A nanobody interface on the substrate-binding domain of a tRNA(Ile)-lysidine synthase

The surface covered by the binder was a largely hydrophobic patch, formed by helical residues and an N-terminal strand and accompanied by a few polar and charged side chains. It belonged to a tRNA(Ile)-lysidine synthase substrate-binding domain-containing protein from Cellulomonadaceae, and the binder was a 114-residue nanobody. Structures and binding changes were computed rather than measured, reflecting a model's assessment of each predicted interface.

Target sequence: MVVDVRVLAGALDAVRRRALRLAAVQAGCPAGSLHRVHVLALDALVVDWHGQGPVDLPGGVAARRACGRLFLGPAGPEHDGRQER

Starting design: QVQLVETGGGLVQPGGSLRLSCTASGFTSNIIYMTWYRQAPGKQRELVAVILLPDDETNYTDSVRGRFTISRDNTKNMVYLQMNSLKPEDTAVYYCNVNSPDSWGQGTQVTVSS

The two are predicted to dock like this:
């Protein structure tokens, strides 16, 4: 799952956070395990960016920001945010 | 594979109106947002309008705010761009997309000229 940060950053907080929750579920997070702490950590990649590393999400999913985009997907076997090829 | 088909472009006089339509198909994930972009000759493709699901919140680039309206049909995976008070600087190929673009349709040409 890939989303454009500029699209999300222009939205109201509540709408942006609901969109991020939907994106995380699409990326494989179990909806019942995805809590406010996870959504706020995702949201910080959009609205409080300072070069921080990947966010761990339930269900073996990780989120990272690169090149104005947010990448959500399986964390990989050894590194939960390293989305190198 | 996502497939995007843009229609509704044409030649119009300044001050005129057009309504663009987009059909999105072949996607396997939920749509988070739908977008319109445009690309004028010799320029980079730019974001024009956004509609975010689930709440249908809209946002626009400053040059079109108040003149363009993005909308969608929740039953048909269609997105529209109503363009009013068209200006020569709105001349471009218009593209729709869903989520982050990884492919593009052919676009629809909008030409605003007297």
């Amino acid at each position: 799952m890939v989303v454009d940060v500029r699209v999300l950053a222009g939205a109201l907080d509540a709408v942006r956070r609901r969109a991020l929750r939907l994106a995380a579920v699409q990326a494989g997070c179990p909806a019942g395990s995805l809590h406010r702490v996870h959504v706020l950590a995702l949201d910080a990649l959009v609205v409080d960016w300072h070069g921080q590393g990947p966010v761990d999400l339930p269900g073996g999913v990780a989120a990272r920001r690169a090149c104005g985009r947010l990448f959500l997907g399986p964390a990989g076997p050894e590194h939960d945010g390293r989305q190198e090829r | 594979q996502v497939q995007l088909v843009e229609t509704g472009g044409g030649l119009v006089q300044p001050g005129g109106s057009l309504r663009l339509s987009c059909t999105a198909s072949g996607f396997t994930s939920n749509i988070i947002y739908m977008t319109w972009y445009r690309q004028a000759p010799g320029k980079q493709r730019e974001l024009v309008a956004v509609i975010l699901l689930p709440d249908d919140e809209t946002n626009y680039t400053d040059s079109v705010r108040g003149r363009f309206t993005i909308s969608r049909d929740n039953t048909k995976n269609m997105v529209y761009l109503q363009m009013n008070s068209l200006k020569p600087e709105d001349t471009a190929v218009y593209y729709c997309n869903v989520n982050s673009p990884d492919s593009w349709g052919q676009g629809t040409q909008v030409t605003v000229s007297s």

Numbering ran sequentially along each chain and followed no antibody scheme. In the starting design, I32 of CDR1 lay against target M1, V3, A19, L22 and A23, while binder Y33, L47 and V50 gathered around target V7. CDR2 also reached target G10, A11, V15 and R18, and CDR3 met the strand at V2 and V3. Each variant was made from the current lead and compared with it.

The predicted effect of L52W on binding was strongly negative. In CDR2, L52 had rested against target A11 and V15, but with tryptophan the binder could not be placed reliably. The indole was probably too large for the space, although there were no trustworthy new contacts to confirm this.

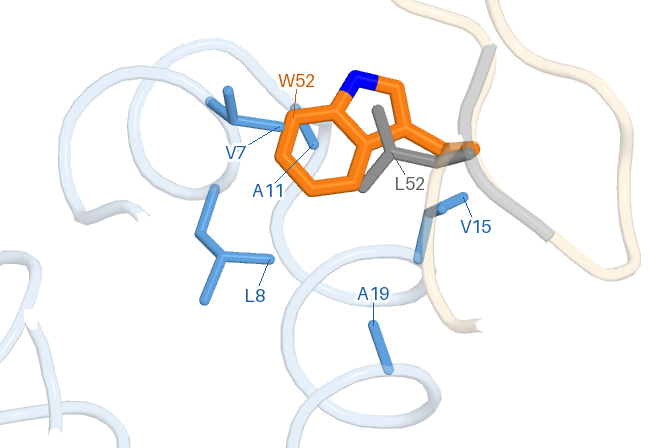
L52W laid onto the earlier design's pose, with the old side chain in gray, the new one in orange and target V7, L8, A11, V15 and A19 in blue. These views use one predicted model apiece and draw its polar contacts as dashes; a bond that most other predictions lack is treated as absent in the text.

Following I32Y, predicted affinity decreased sharply relative to the current lead. The CDR1 isoleucine had bridged nonpolar residues of the target's strand and helix, and the variant had no dependable binding orientation. A longer, rigid side chain ending in a hydroxyl presumably fitted that hydrophobic site poorly.

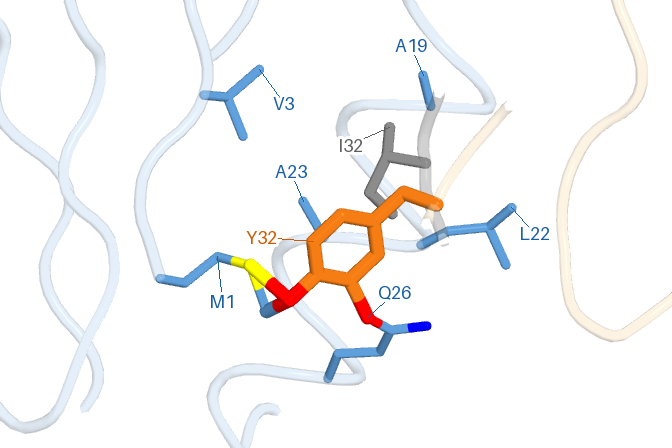
I32Y among target M1, V3, A19, L22, A23 and Q26.

Swapping in D55K left the nanobody a stronger predicted binder, and this variant became the current lead. D55 in CDR2 had formed a salt bridge with target R18, which the lysine only grazed, so the local change did not explain the gain. Elsewhere, binder Y37 gained a hydrogen bond to target D4, binder L47 met target R6, and the backbone of binder L53 bonded to R18, while binder S100 lost its hold on target V2 and V3. R18 was now paired with binder E57. The benefit may have come from this wider rearrangement.

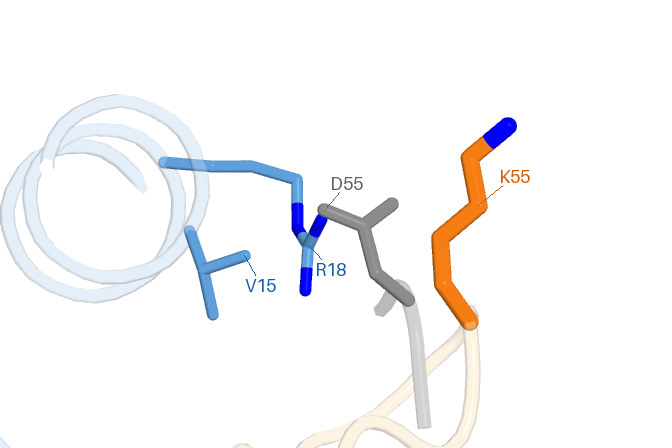
D55K beside target V15 and R18.

E57L amounted to a large loss for modelled binding. Leucine preserved this CDR2 position's contact with target V15 but could not replace the salt bridge to R18. Binder L53 and L47 also lost their contacts with target R18 and R6, respectively, although S100 returned to the target strand. With D55 already gone, the remaining carboxylate appeared to be an important partner for R18.

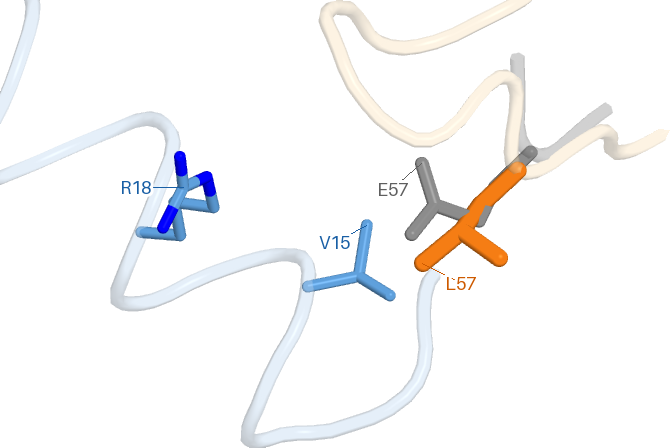
E57L with target V15 and R18.

Under N99F, predicted binding to the target was worse. N99 in CDR3 had lain against target M1, whereas the phenylalanine merely brushed V2. The ring apparently gave up an existing contact without finding a hydrophobic surface to cover.

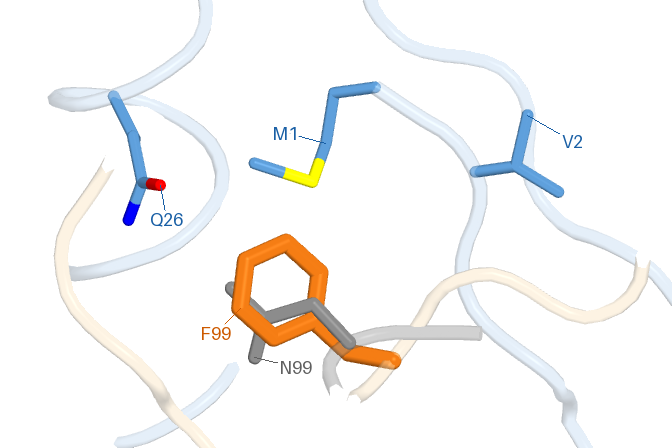
N99F near target M1, V2 and Q26.

Under S100T, computed affinity moved steeply downward. The CDR3 serine had made only glancing contact with target V2, V3 and D4. Threonine hydrogen-bonded to the V2 backbone and pressed against V2 and R69, while the bond from binder L53 to target R18 disappeared. These contacts did not account for so large a penalty, although a branched side chain may have been awkward beside the strand.

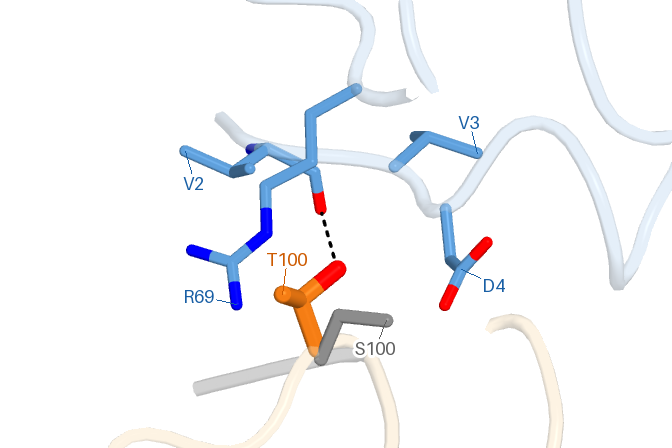
S100T alongside target V2, V3, D4 and R69.

The effect of E57Y on predicted binding was negative. Like leucine, tyrosine retained contact with target V15 while losing the salt bridge to R18, and the L53 backbone again released that arginine. A neutral hydroxyl seemed to be no substitute for a negative charge.

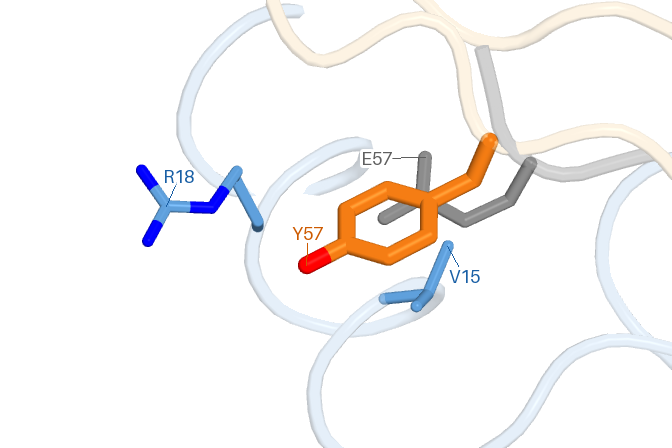
E57Y with target V15 and R18.

Predicted affinity was essentially maintained following S29T, and the substitution was not carried forward. In the current lead, S29 of CDR1 touched target Q26 and formed a hydrogen bond with it. Threonine did the same, suggesting that the added methyl group was tolerated but contributed little.

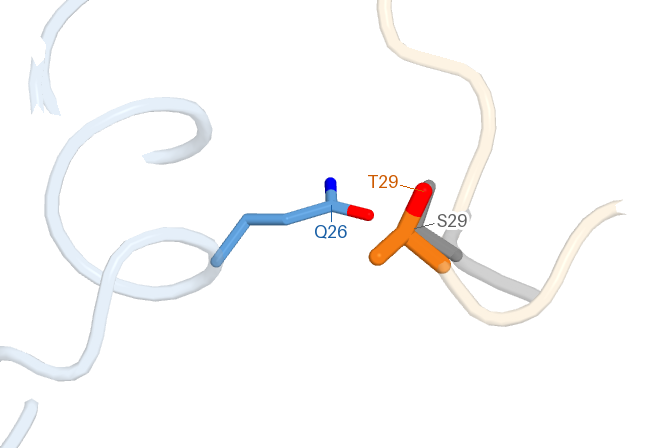
S29T next to target Q26.

Introducing N59F left the nanobody a weaker binder in the prediction. N59 in CDR2 had hydrogen-bonded to the backbone of target G10, and phenylalanine could only lean against that residue. Because glycine has no side chain to bury, a polar partner for its backbone was probably the better match.

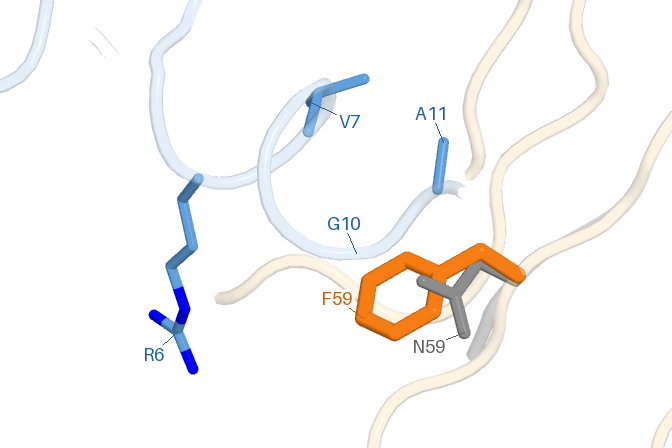
N59F near target R6, V7, G10 and A11.

L52I registered as a loss for predicted binding. Both isomers contacted target V15, but the variant lacked the bond from binder L53 to target R18 and the contact between binder N99 and target M1. Moving the branch closer to the backbone may have shifted the loop. Together with the tryptophan result, this suggested a site sensitive to shape as well as size.

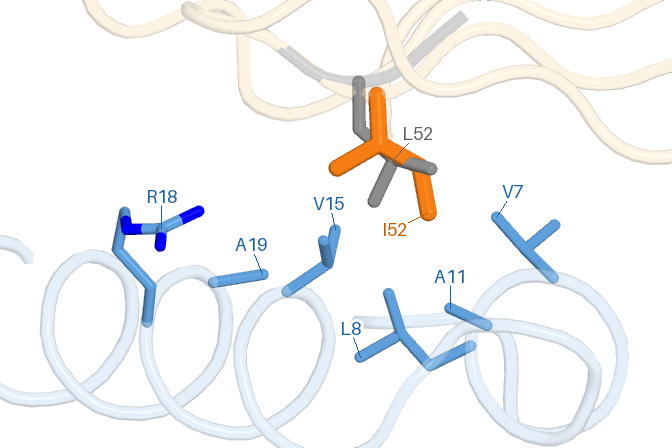
L52I among target V7, L8, A11, V15, R18 and A19.

Under P54A, modelled binding was largely unaffected, and the current lead was retained. Alanine lay against target R18 as the CDR2 proline had. Binder L52 and E57 gained contact with target A11, and E57 bonded to the backbone of target L12, perhaps offsetting the loss of the Y37, L47 and L53 contacts that had arrived with D55K. Losing the L53 bond therefore did not always carry a net penalty.

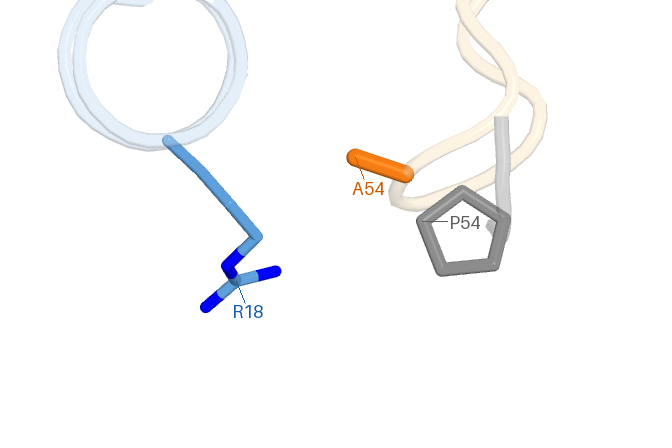
P54A beside target R18.

Under Y33P, expected affinity moved far downward. Y33 in CDR1 had covered target V3 and V7 and hydrogen-bonded to the D4 backbone, whereas the proline variant yielded no credible arrangement of the complex. Proline removed both the ring and its hydroxyl, and its constrained backbone may also have distorted the loop next to I32.

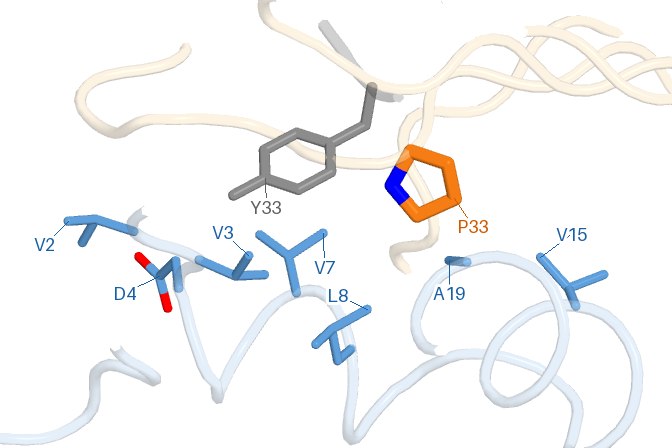
Y33P with target V2, V3, D4, V7, L8, V15 and A19.

The computed effect of Y33F on binding was negative. Phenylalanine still covered target V3 and V7 and also reached L8, but without the hydroxyl it could not bond to the D4 backbone. Other contacts shifted: binder N30 and N99 gained hydrogen bonds to target Q26 and D4, respectively, while the L53 bond was lost and binder K55 approached the similarly charged R18. Hydrophobic contact alone seemed insufficient at this position.

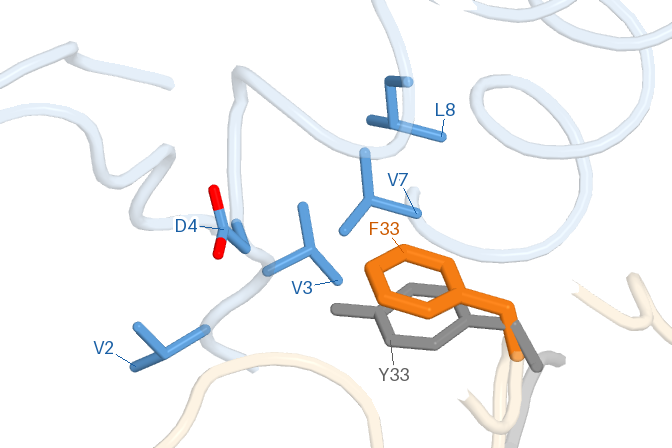
Y33F against target V2, V3, D4, V7 and L8.

Swapping in E57W produced a weaker predicted binder. Tryptophan spread across target G10, A11 and V15, but R18 lost both its salt bridge and its bond to binder L53. Every uncharged replacement tried at position 57 had thus fared worse, implying that added surface contact did not compensate for the missing carboxylate.

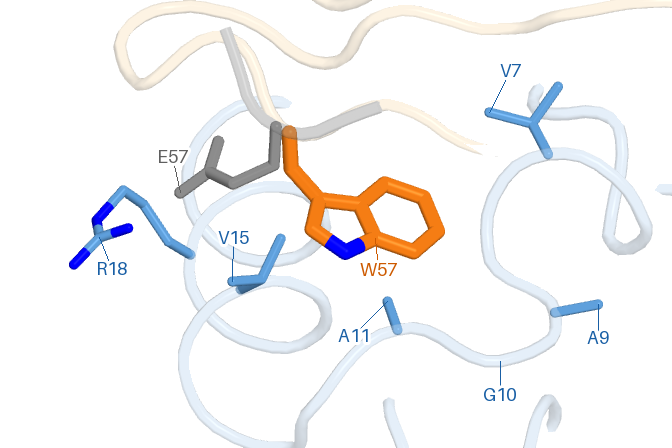
E57W near target V7, A9, G10, A11, V15 and R18.

Y33N was close to a non-event for predicted binding and was not adopted. Asparagine kept the contact with target V7 but not those with V3 or the D4 backbone. Among other shifts, binder P54 reached target L22 and binder S100 formed a backbone bond with target V2, while binder I32 lost contact with target A19. Neither the ring nor its hydrogen bond was therefore indispensable, and the missing bond could not by itself explain Y33F. A small polar residue may have allowed a compensating adjustment that phenylalanine did not.

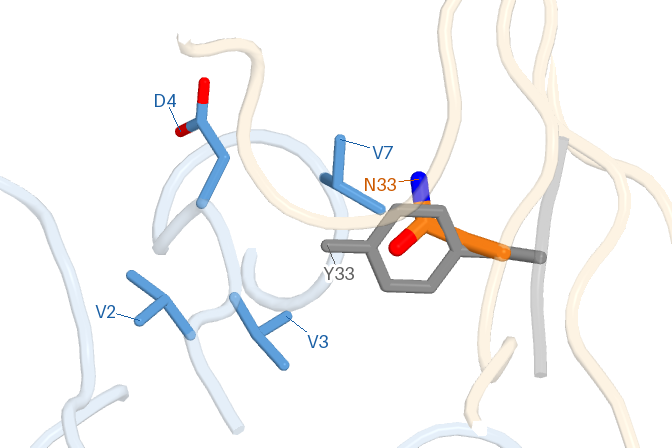
Y33N with target V2, V3, D4 and V7.

Under V50K, modelled binding was much worse. V50 in CDR2 had been part of the hydrophobic cluster around target V7, and the variant could not be positioned with confidence. A long, charged side chain would probably have been costly to bury there.

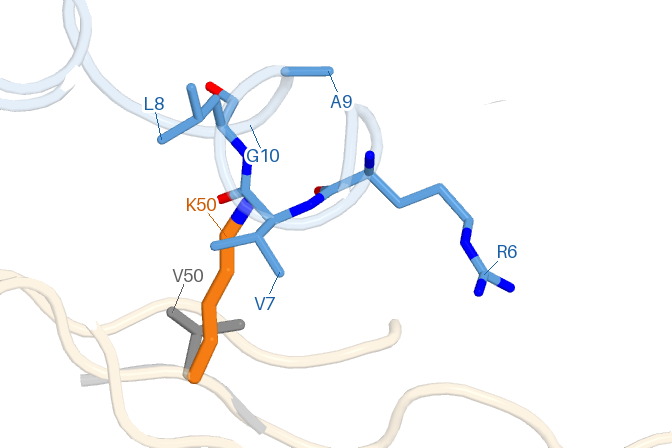
V50K laid onto the earlier design's pose, near target R6, V7, L8, A9 and G10.

Under D102E, predicted binding was better, and the variant became the current lead. D102 in CDR3 had formed a salt bridge with target R69, whereas the longer glutamate made no persistent contact with the target. Binder N30 gained a hydrogen bond to target Q26 and binder S100 settled against target V2, although binder L47 left target R6 and K55 drew close to R18. The contacts at position 102 did not explain the improvement, which may have arisen indirectly as CDR3 adjusted against the strand.

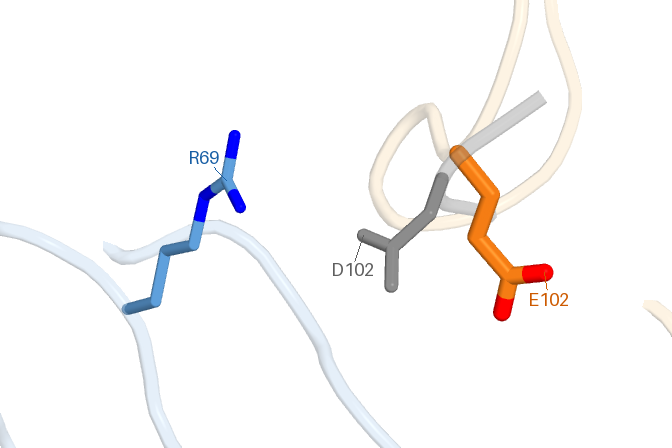
D102E beside target R69.

The best design overall was D55K+D102E. It was predicted to bind far better than the starting design, with moderate confidence in its modelled interface.

Final design: QVQLVETGGGLVQPGGSLRLSCTASGFTSNIIYMTWYRQAPGKQRELVAVILLPKDETNYTDSVRGRFTISRDNTKNMVYLQMNSLKPEDTAVYYCNVNSPESWGQGTQVTVSS

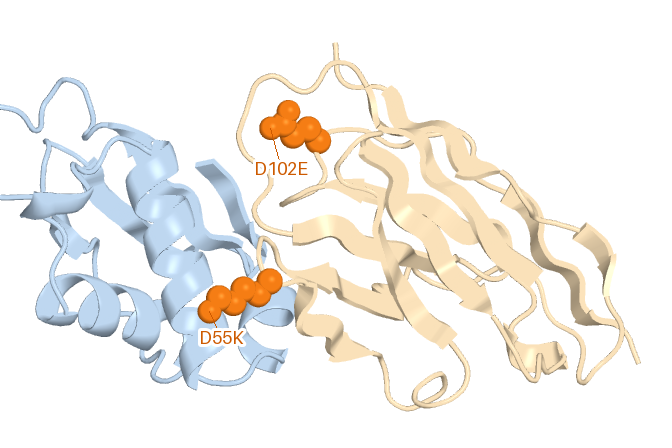
The final complex, with the target in pale blue, the binder in pale orange and the side chains of D55K+D102E as orange spheres.

Taken together, the predictions favored compact aliphatic side chains over the hydrophobic patch: binder I32 against target M1, A19 and L22, binder L47 and V50 against target V7, and binder L52 against target V15. Larger aromatics at 32 or 52 and lysine at 50 were strongly disfavored, and even isoleucine was a poorer choice at 52. Position 33 accepted tyrosine or asparagine, but fared worse with phenylalanine and much worse with proline.

Around that core, the predictions favored polar binder residues: glutamate at 57 to pair with target R18, asparagine at 59 for the G10 backbone, and N30 facing Q26, with serine or threonine equally acceptable at 29. Beside the target strand, asparagine was preferred to phenylalanine at 99 and serine to threonine at 100. Hydrophobic or aromatic replacements at 57, 59 and 99 were best avoided. Finally, lysine at 55 and glutamate at 102 were favored even though each displaced a salt-bridging aspartate, so the only charge pair that the predictions supported keeping was that between binder E57 and target R18.